Side-chain recognition between a minibinder and a barstar domain-containing protein

The target, a barstar (barnase inhibitor) domain-containing protein or one domain of it: MNTFNFSLNLAEPAASGVYRVANSDLDSIAALGRDAGLRLCRIDLQGCSSKPMLLMRLAAQLDFPIGFGRNWDALMDGLRDLSWLPAKGGYALLLEDAAELQSVAKKDFDVLLELLDDVAKEWAQDGIAFVAFVGLLTGDEVEPDERTSQADDLDEDDDEEEAASR

The starting binder, 65 residues long: RRLTRRERRRLRRRLERFKRKLQIFLPILDRALSHKDPNNRRANIYIRKLRAQLREVNRELAALD

The binder meets the target with two helices and the loop between them. Its first helix lies against the target's hydrophobic F6, L8, L10, I29 and L32, and forms salt bridges with target D25 and D35. The loop passes a target strand running from V18 to V21, and the second helix returns past target A15, E12 and N9 to F4.

All structures and outcomes here are predictions from a structural model, unverified by measurement. Each mutant is made from the best design so far, called the incumbent, and is compared with it.

1. S34→V versus the starting design: the advantage in predicted binding goes to the mutant. In the binder's loop, serine has no steady partner, whereas valine rests against target Y19. The pose shifts, and binder L33 and H35 gain backbone hydrogen bonds to target R20 and V18, while salt bridges to target R20 and D117 disappear. Valine favors an extended backbone, so it probably helps the loop pair with the target strand while also covering an aromatic ring. This mutant becomes the incumbent.

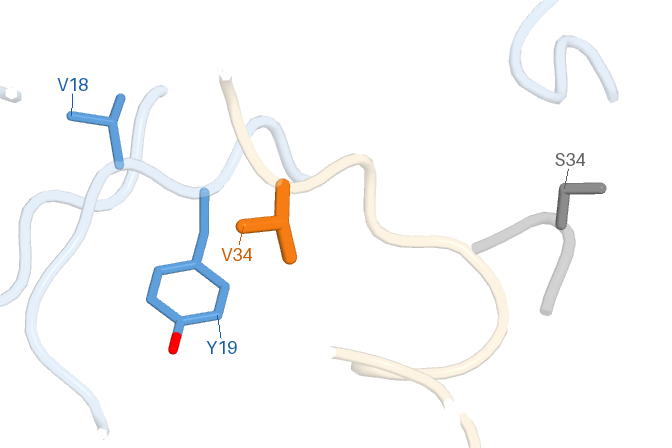
S34→V beside target V18 and Y19, with the old binder laid onto the new pose; the old side chain is gray, the new one orange and the target's residues blue. Each close-up shows one of several predicted models, with close polar atoms joined by dashes; the description keeps to bonds found in a majority of the models.

2. Carrying F25→M, L33→I and I47→K, the binder is predicted to bind better than the incumbent. In the first helix, methionine keeps the phenylalanine's contacts with target L10 and L32 but leaves L8. In the loop, isoleucine preserves the backbone bond to target R20 without the leucine's packing there. Position 47, in the second helix, has no steady contact before or after. As the pose adjusts, binder Q53 gains a hydrogen bond to the backbone of target S7. No single substitution can be credited, and all three are carried forward.

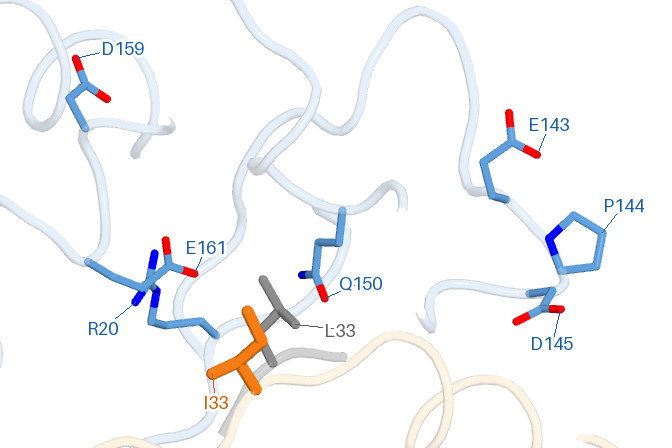
L33→I, with target residues including R20, E143, P144 and D145.

3. Once L15→Y, F18→N and V34→Q are in place, the binder is expected to hold the target far more loosely. In the first helix, F18 spans target F4, F6, S7 and L8, but asparagine reaches only F6. Binder L15 lies against target F4 and F6, while its replacement merely grazes T3 and F4. Glutamine at 34 still meets target Y19. Lost hydrophobic packing is a plausible cause, although the three effects cannot be separated here. The incumbent stays.

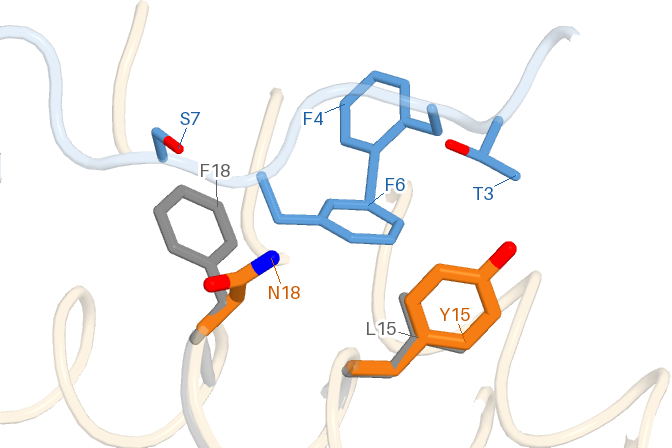
F18→N and L15→Y near target T3, F4, F6 and S7, with the old binder laid onto the new pose.

4. With K21→W, predicted binding weakens sharply. This first-helix lysine does two jobs: its hydrocarbon stem lies against target L8 and L32, and its charged tip pairs with target D35. Tryptophan keeps the leucine contacts but cannot form the salt bridge. The binder also moves, separating its L22 from target L8 and its F18 from target S7. Both the missing charge and the added bulk may contribute, and lysine is retained.

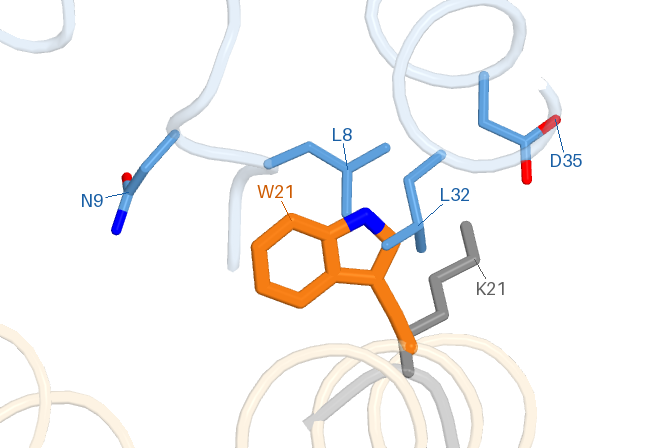
K21→W among target L8, N9, L32 and D35.

5. R14→K against the incumbent is a tie in computed binding. Either side chain leans on target F6 from the first helix. Both offer a long stem and a positive charge, so the arginine's guanidinium group appears to add nothing special. The substitution is not kept.

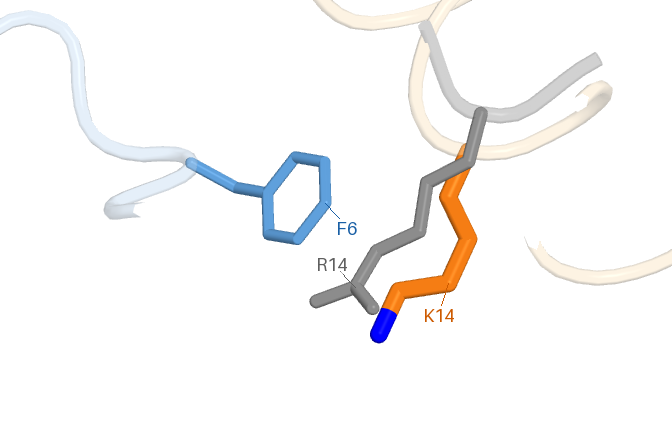
R14→K beside target F6.

6. Carrying L11→M, the binder is essentially unchanged in predicted binding. The pose shifts, but methionine, like leucine, only brushes target M1 and F6. This part of the first helix seems too peripheral for an exchange of similar hydrophobic residues to matter, and L11 remains.

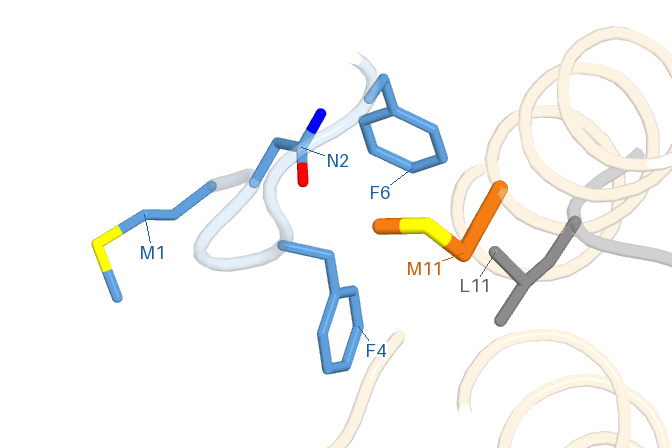
L11→M near target M1, N2, F4 and F6.

7. Once H35→Y is introduced, the binder is modelled to bind about as before. Tyrosine reproduces the loop histidine's backbone bond to target V18, its hydrogen bond to target E114 and its packing against target V18, L113 and D117. It adds packing on E114, while binder L15 loses target F4. The preserved hydrogen bonds may explain why the larger ring makes little difference. Histidine stays.

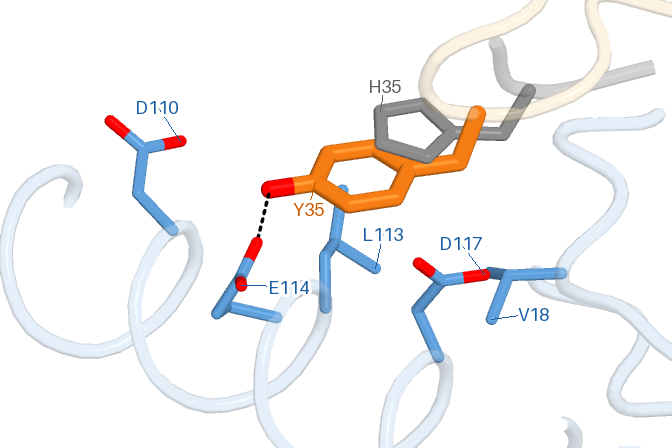
H35→Y with target V18, D110, L113, E114 and D117.

8. With R42→G, predicted binding improves. Arginine, near the start of the second helix, forms a hydrogen bond to the backbone of target A14. With glycine the binder settles differently: the backbones of its residues 42 and 43 both bond to target Y19, and its I45 meets target A14 and A15. In exchange, binder H35 leaves target D117, and binder Y46 loses a bond to the backbone of target L8. Removing a long side chain plausibly lets the main chain approach the target more closely. This mutant becomes the incumbent.

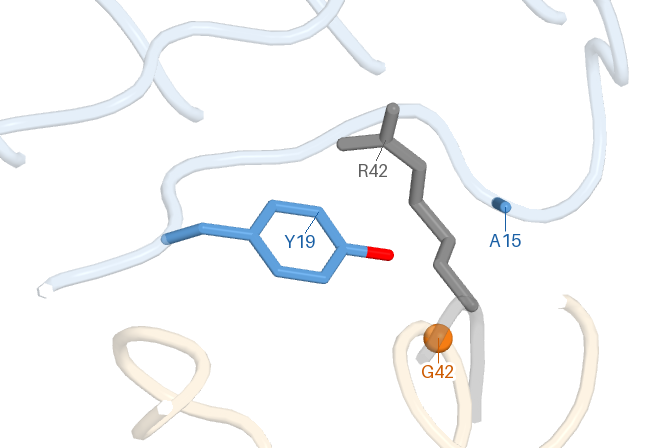
R42→G beside target A15 and Y19, with the old binder laid onto the new pose.

9. Q53→D versus the incumbent gives neither a predicted advantage. From the second helix, glutamine bonds to the backbone of target S7 and N9 and lies against L8 and N9. The shorter aspartate has no lasting contact, and binder L50 loses target N9 and L10. In the shifted pose, however, binder K21 bonds to the backbone of target F6 and binder M25 reaches target L8, which may compensate. Q53 is retained.

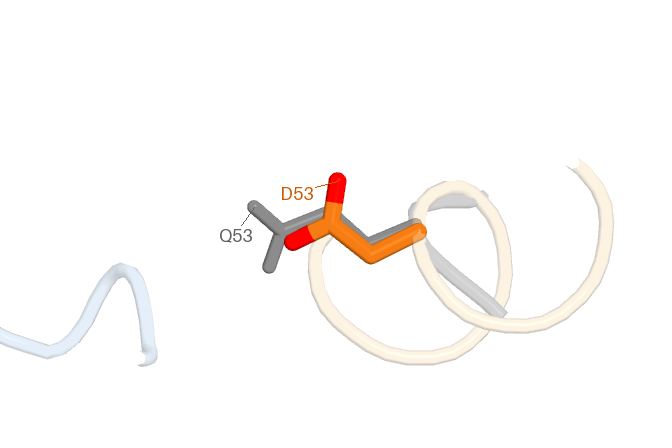
Q53→D, with the old binder laid onto the new pose and no target residue close enough to be drawn.

10. Carrying V57→M, the binder is severely impaired in predicted binding. Valine, late in the second helix, sits against target F4, whereas methionine meets F6. The pose changes, binder F18 also loses target F4, and the backbone bonds from binder G42 and A43 to target Y19 break. The longer side chain may displace the helix enough to disturb its opposite end, a cost that a few new contacts elsewhere apparently do not repay. Valine stays.

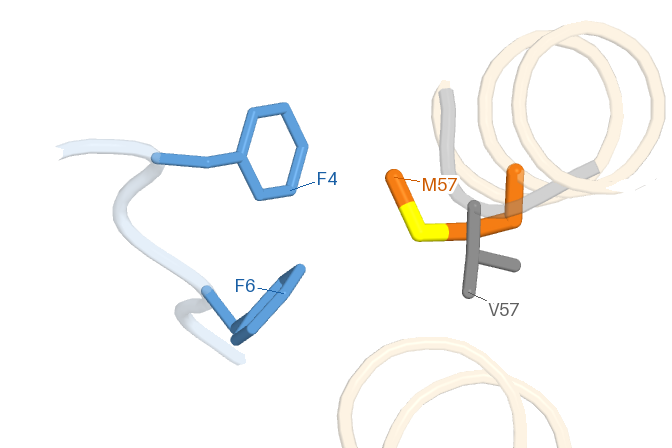
V57→M beside target F4 and F6.

11. Once M25→R, H35→F and A43→L are made together, the binder is predicted to bind much more loosely. Position 25 leaves the hydrophobic target L32, and its arginine turns to target S7 and L8, hydrogen bonding with the serine. Phenylalanine at 35 keeps the backbone bond to target V18 but has no polar group to offer target E114. Leucine at 43 only skims target F4, and neither it nor binder G42 bonds to target Y19. A charge at 25 or bulk at 43 could drive the rearrangement, but neither is tested alone. None of the three is kept.

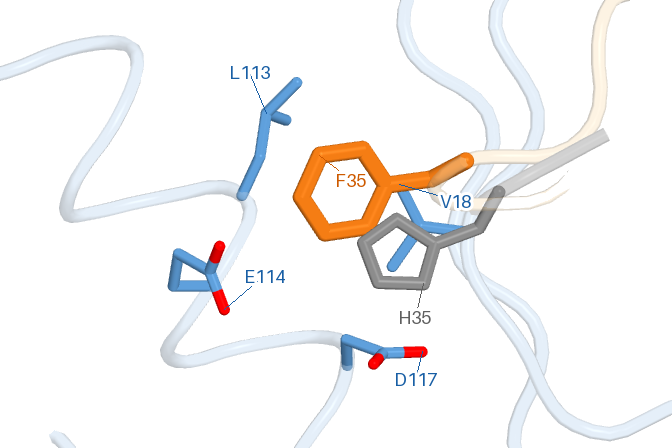
H35→F with target V18, L113, E114 and D117, the old binder laid onto the new pose.

12. With K21→W, A32→W and K36→H, computed binding falls steeply. In the incumbent, K21 and the loop's K36 form salt bridges with target D35 and E114 respectively, and the small A32 lightly touches target Y19, R20 and V21. The mutant cannot be placed reliably on the target, so its contacts are unknown. K21→W is damaging alone in mutant 4 and may be so here, which leaves the roles of the two loop substitutions open. The incumbent stands.

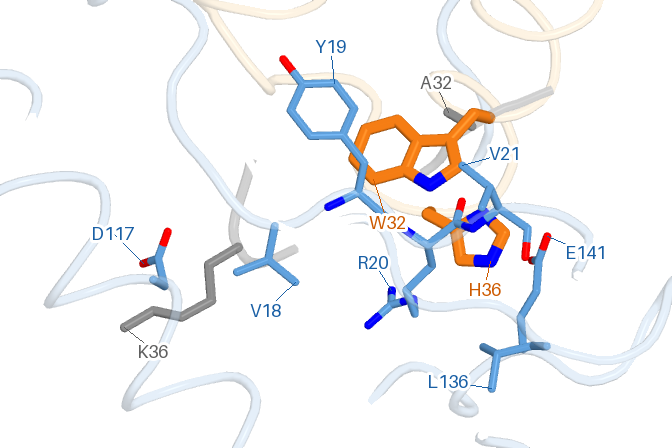
A32→W and K36→H near target V18 to V21 and D117, with the mutant laid onto the earlier design's pose.

13. M25→L versus the incumbent: a large predicted advantage to the incumbent. Leucine keeps the methionine's contact with target L32 and adds L8, so the local contacts do not explain the result. The binder shifts, gaining packing on target Y19 and R20 while its R14 loses target F6 and its L15 and F18 lose target F4. One reading is that leucine's branched shape seats the first helix differently, at the expense of these aromatic contacts. Methionine remains.

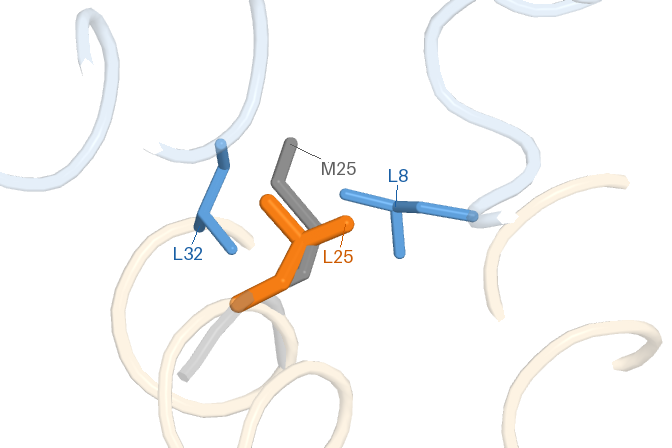
M25→L beside target L8 and L32, with the old binder laid onto the new pose.

14. Carrying I28→R, I33→H and Y46→W, the binder is weaker than the incumbent in modelled binding. Arginine in the first helix gives up the isoleucine's contact with target I29, gaining S28 and a salt bridge to D25. Histidine in the loop keeps the backbone bond to target R20 and reaches E141 and V142. Tryptophan in the second helix retains the tyrosine's contacts with target L10, A15 and Y19 and adds V131 and F133, while binder I45 loses target A15. These mostly added contacts do not account for the decline or identify its source. All three substitutions are dropped.

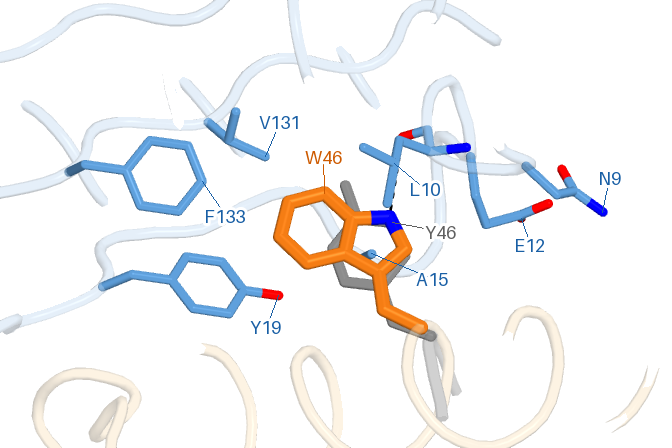
Y46→W among target N9, L10, E12, A15, Y19, V131 and F133.

15. Once R31→H is in place, the binder's predicted hold on the target is far looser. Arginine at the end of the first helix forms a salt bridge with target D25. Histidine, shorter and mostly neutral, finds no steady partner. In the altered pose, binder G42 loses its bond to target Y19, and binder L15 and K36 lose packing on target F4 and E114 respectively. The ion pair probably helps orient the whole binder, and R31 is retained.

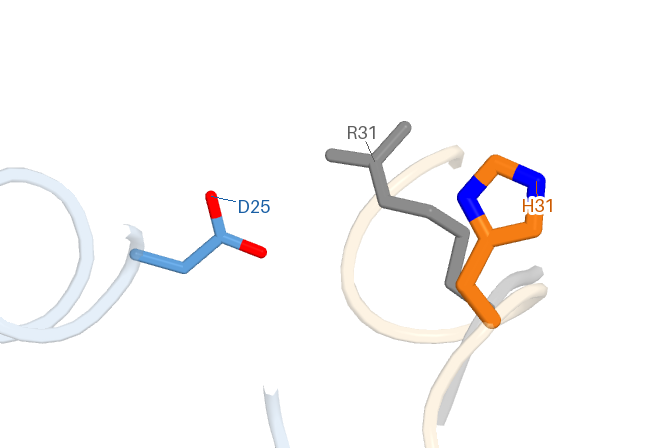
R31→H beside target D25.

16. With N44→D, predicted binding holds steady. Asparagine in the second helix touches target L154, whereas aspartate makes no persistent contact. Binder A43 loses its bond to target Y19, though G42 keeps its own, and binder H35 regains target D117. The contact with L154 therefore looks dispensable. The incumbent is unchanged.

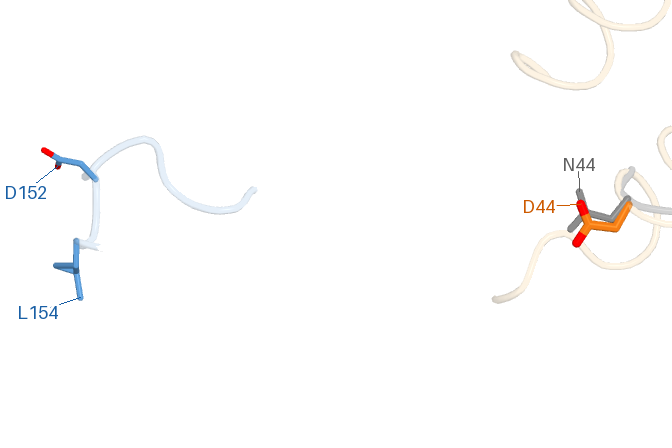
N44→D near target D152 and L154.

17. L15→Y against the incumbent is a tie in predicted binding. Tyrosine lies against target F4 and F6 just as leucine does, so either an aliphatic or an aromatic surface appears to serve. This points to F18→N or V34→Q as the likelier source of the loss in mutant 3, although the surrounding design now differs at position 42. Leucine stays.

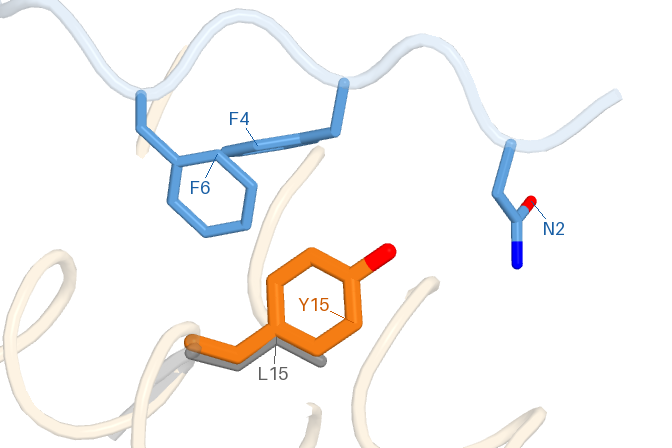
L15→Y with target N2, F4 and F6.

18. Carrying K49→Y, the binder is about level with the incumbent in computed binding. Tyrosine preserves this second-helix position's packing against target N9 and E12 but gives up the salt bridge to E12. That ion pair seems to contribute little, or else the ring's packing makes up for it. The substitution is not kept.

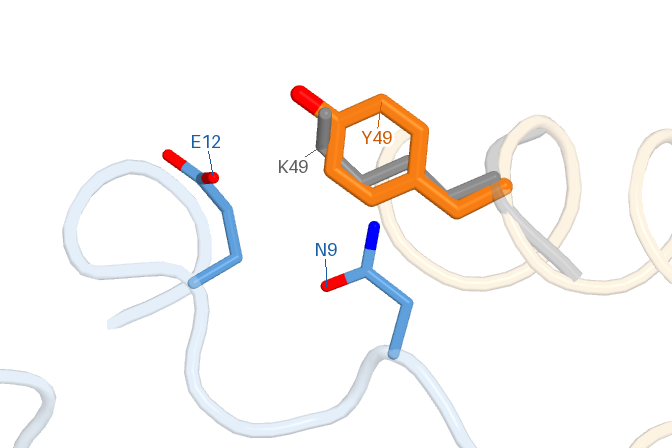
K49→Y beside target N9 and E12.

The best design of the series is mutant 8, which carries F25→M, L33→I, S34→V, R42→G and I47→K. It is predicted to bind far better than the starting design, and its interface is modelled with confidence.

Its sequence: RRLTRRERRRLRRRLERFKRKLQIMLPILDRAIVHKDPNNRGANIYKRKLRAQLREVNRELAALD

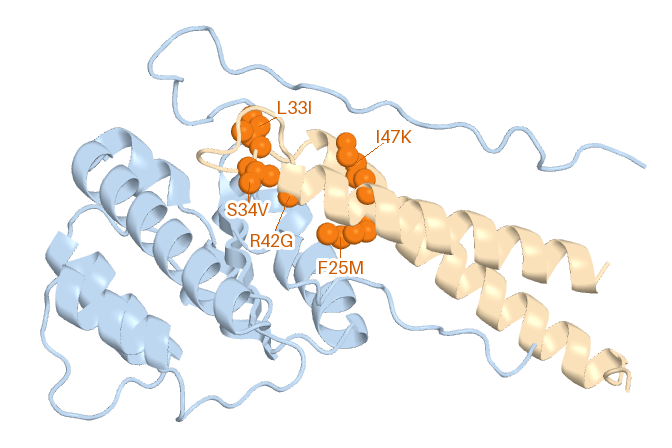
The whole final complex, with the target pale blue, the binder pale orange and the side chains that differ from the start shown as orange spheres.

Along the first helix, the predictions favor hydrophobic cover for target F4, F6, L8 and L32. Binder F18 spreads across much of this surface, position 15 accepts leucine or tyrosine, and position 25 strongly prefers methionine to leucine. Long, positive side chains at 21 and 31 pair with target D35 and D25. Tryptophan at 21 and histidine at 31 each carry a large predicted cost.

In the loop, the predictions favor backbone pairing with target V18 and R20, with valine at binder position 34 against target Y19 and histidine or tyrosine at 35 to bond with target E114. In the second helix, they favor glycine at 42, which brings the backbone to target Y19, and the compact valine over methionine at 57. Binder positions 11, 14, 44, 49 and 53 tolerate the substitutions tried. The changes to avoid are those that pull the binder away from target F4 or break the bond between its G42 and target Y19, even when they add contacts elsewhere.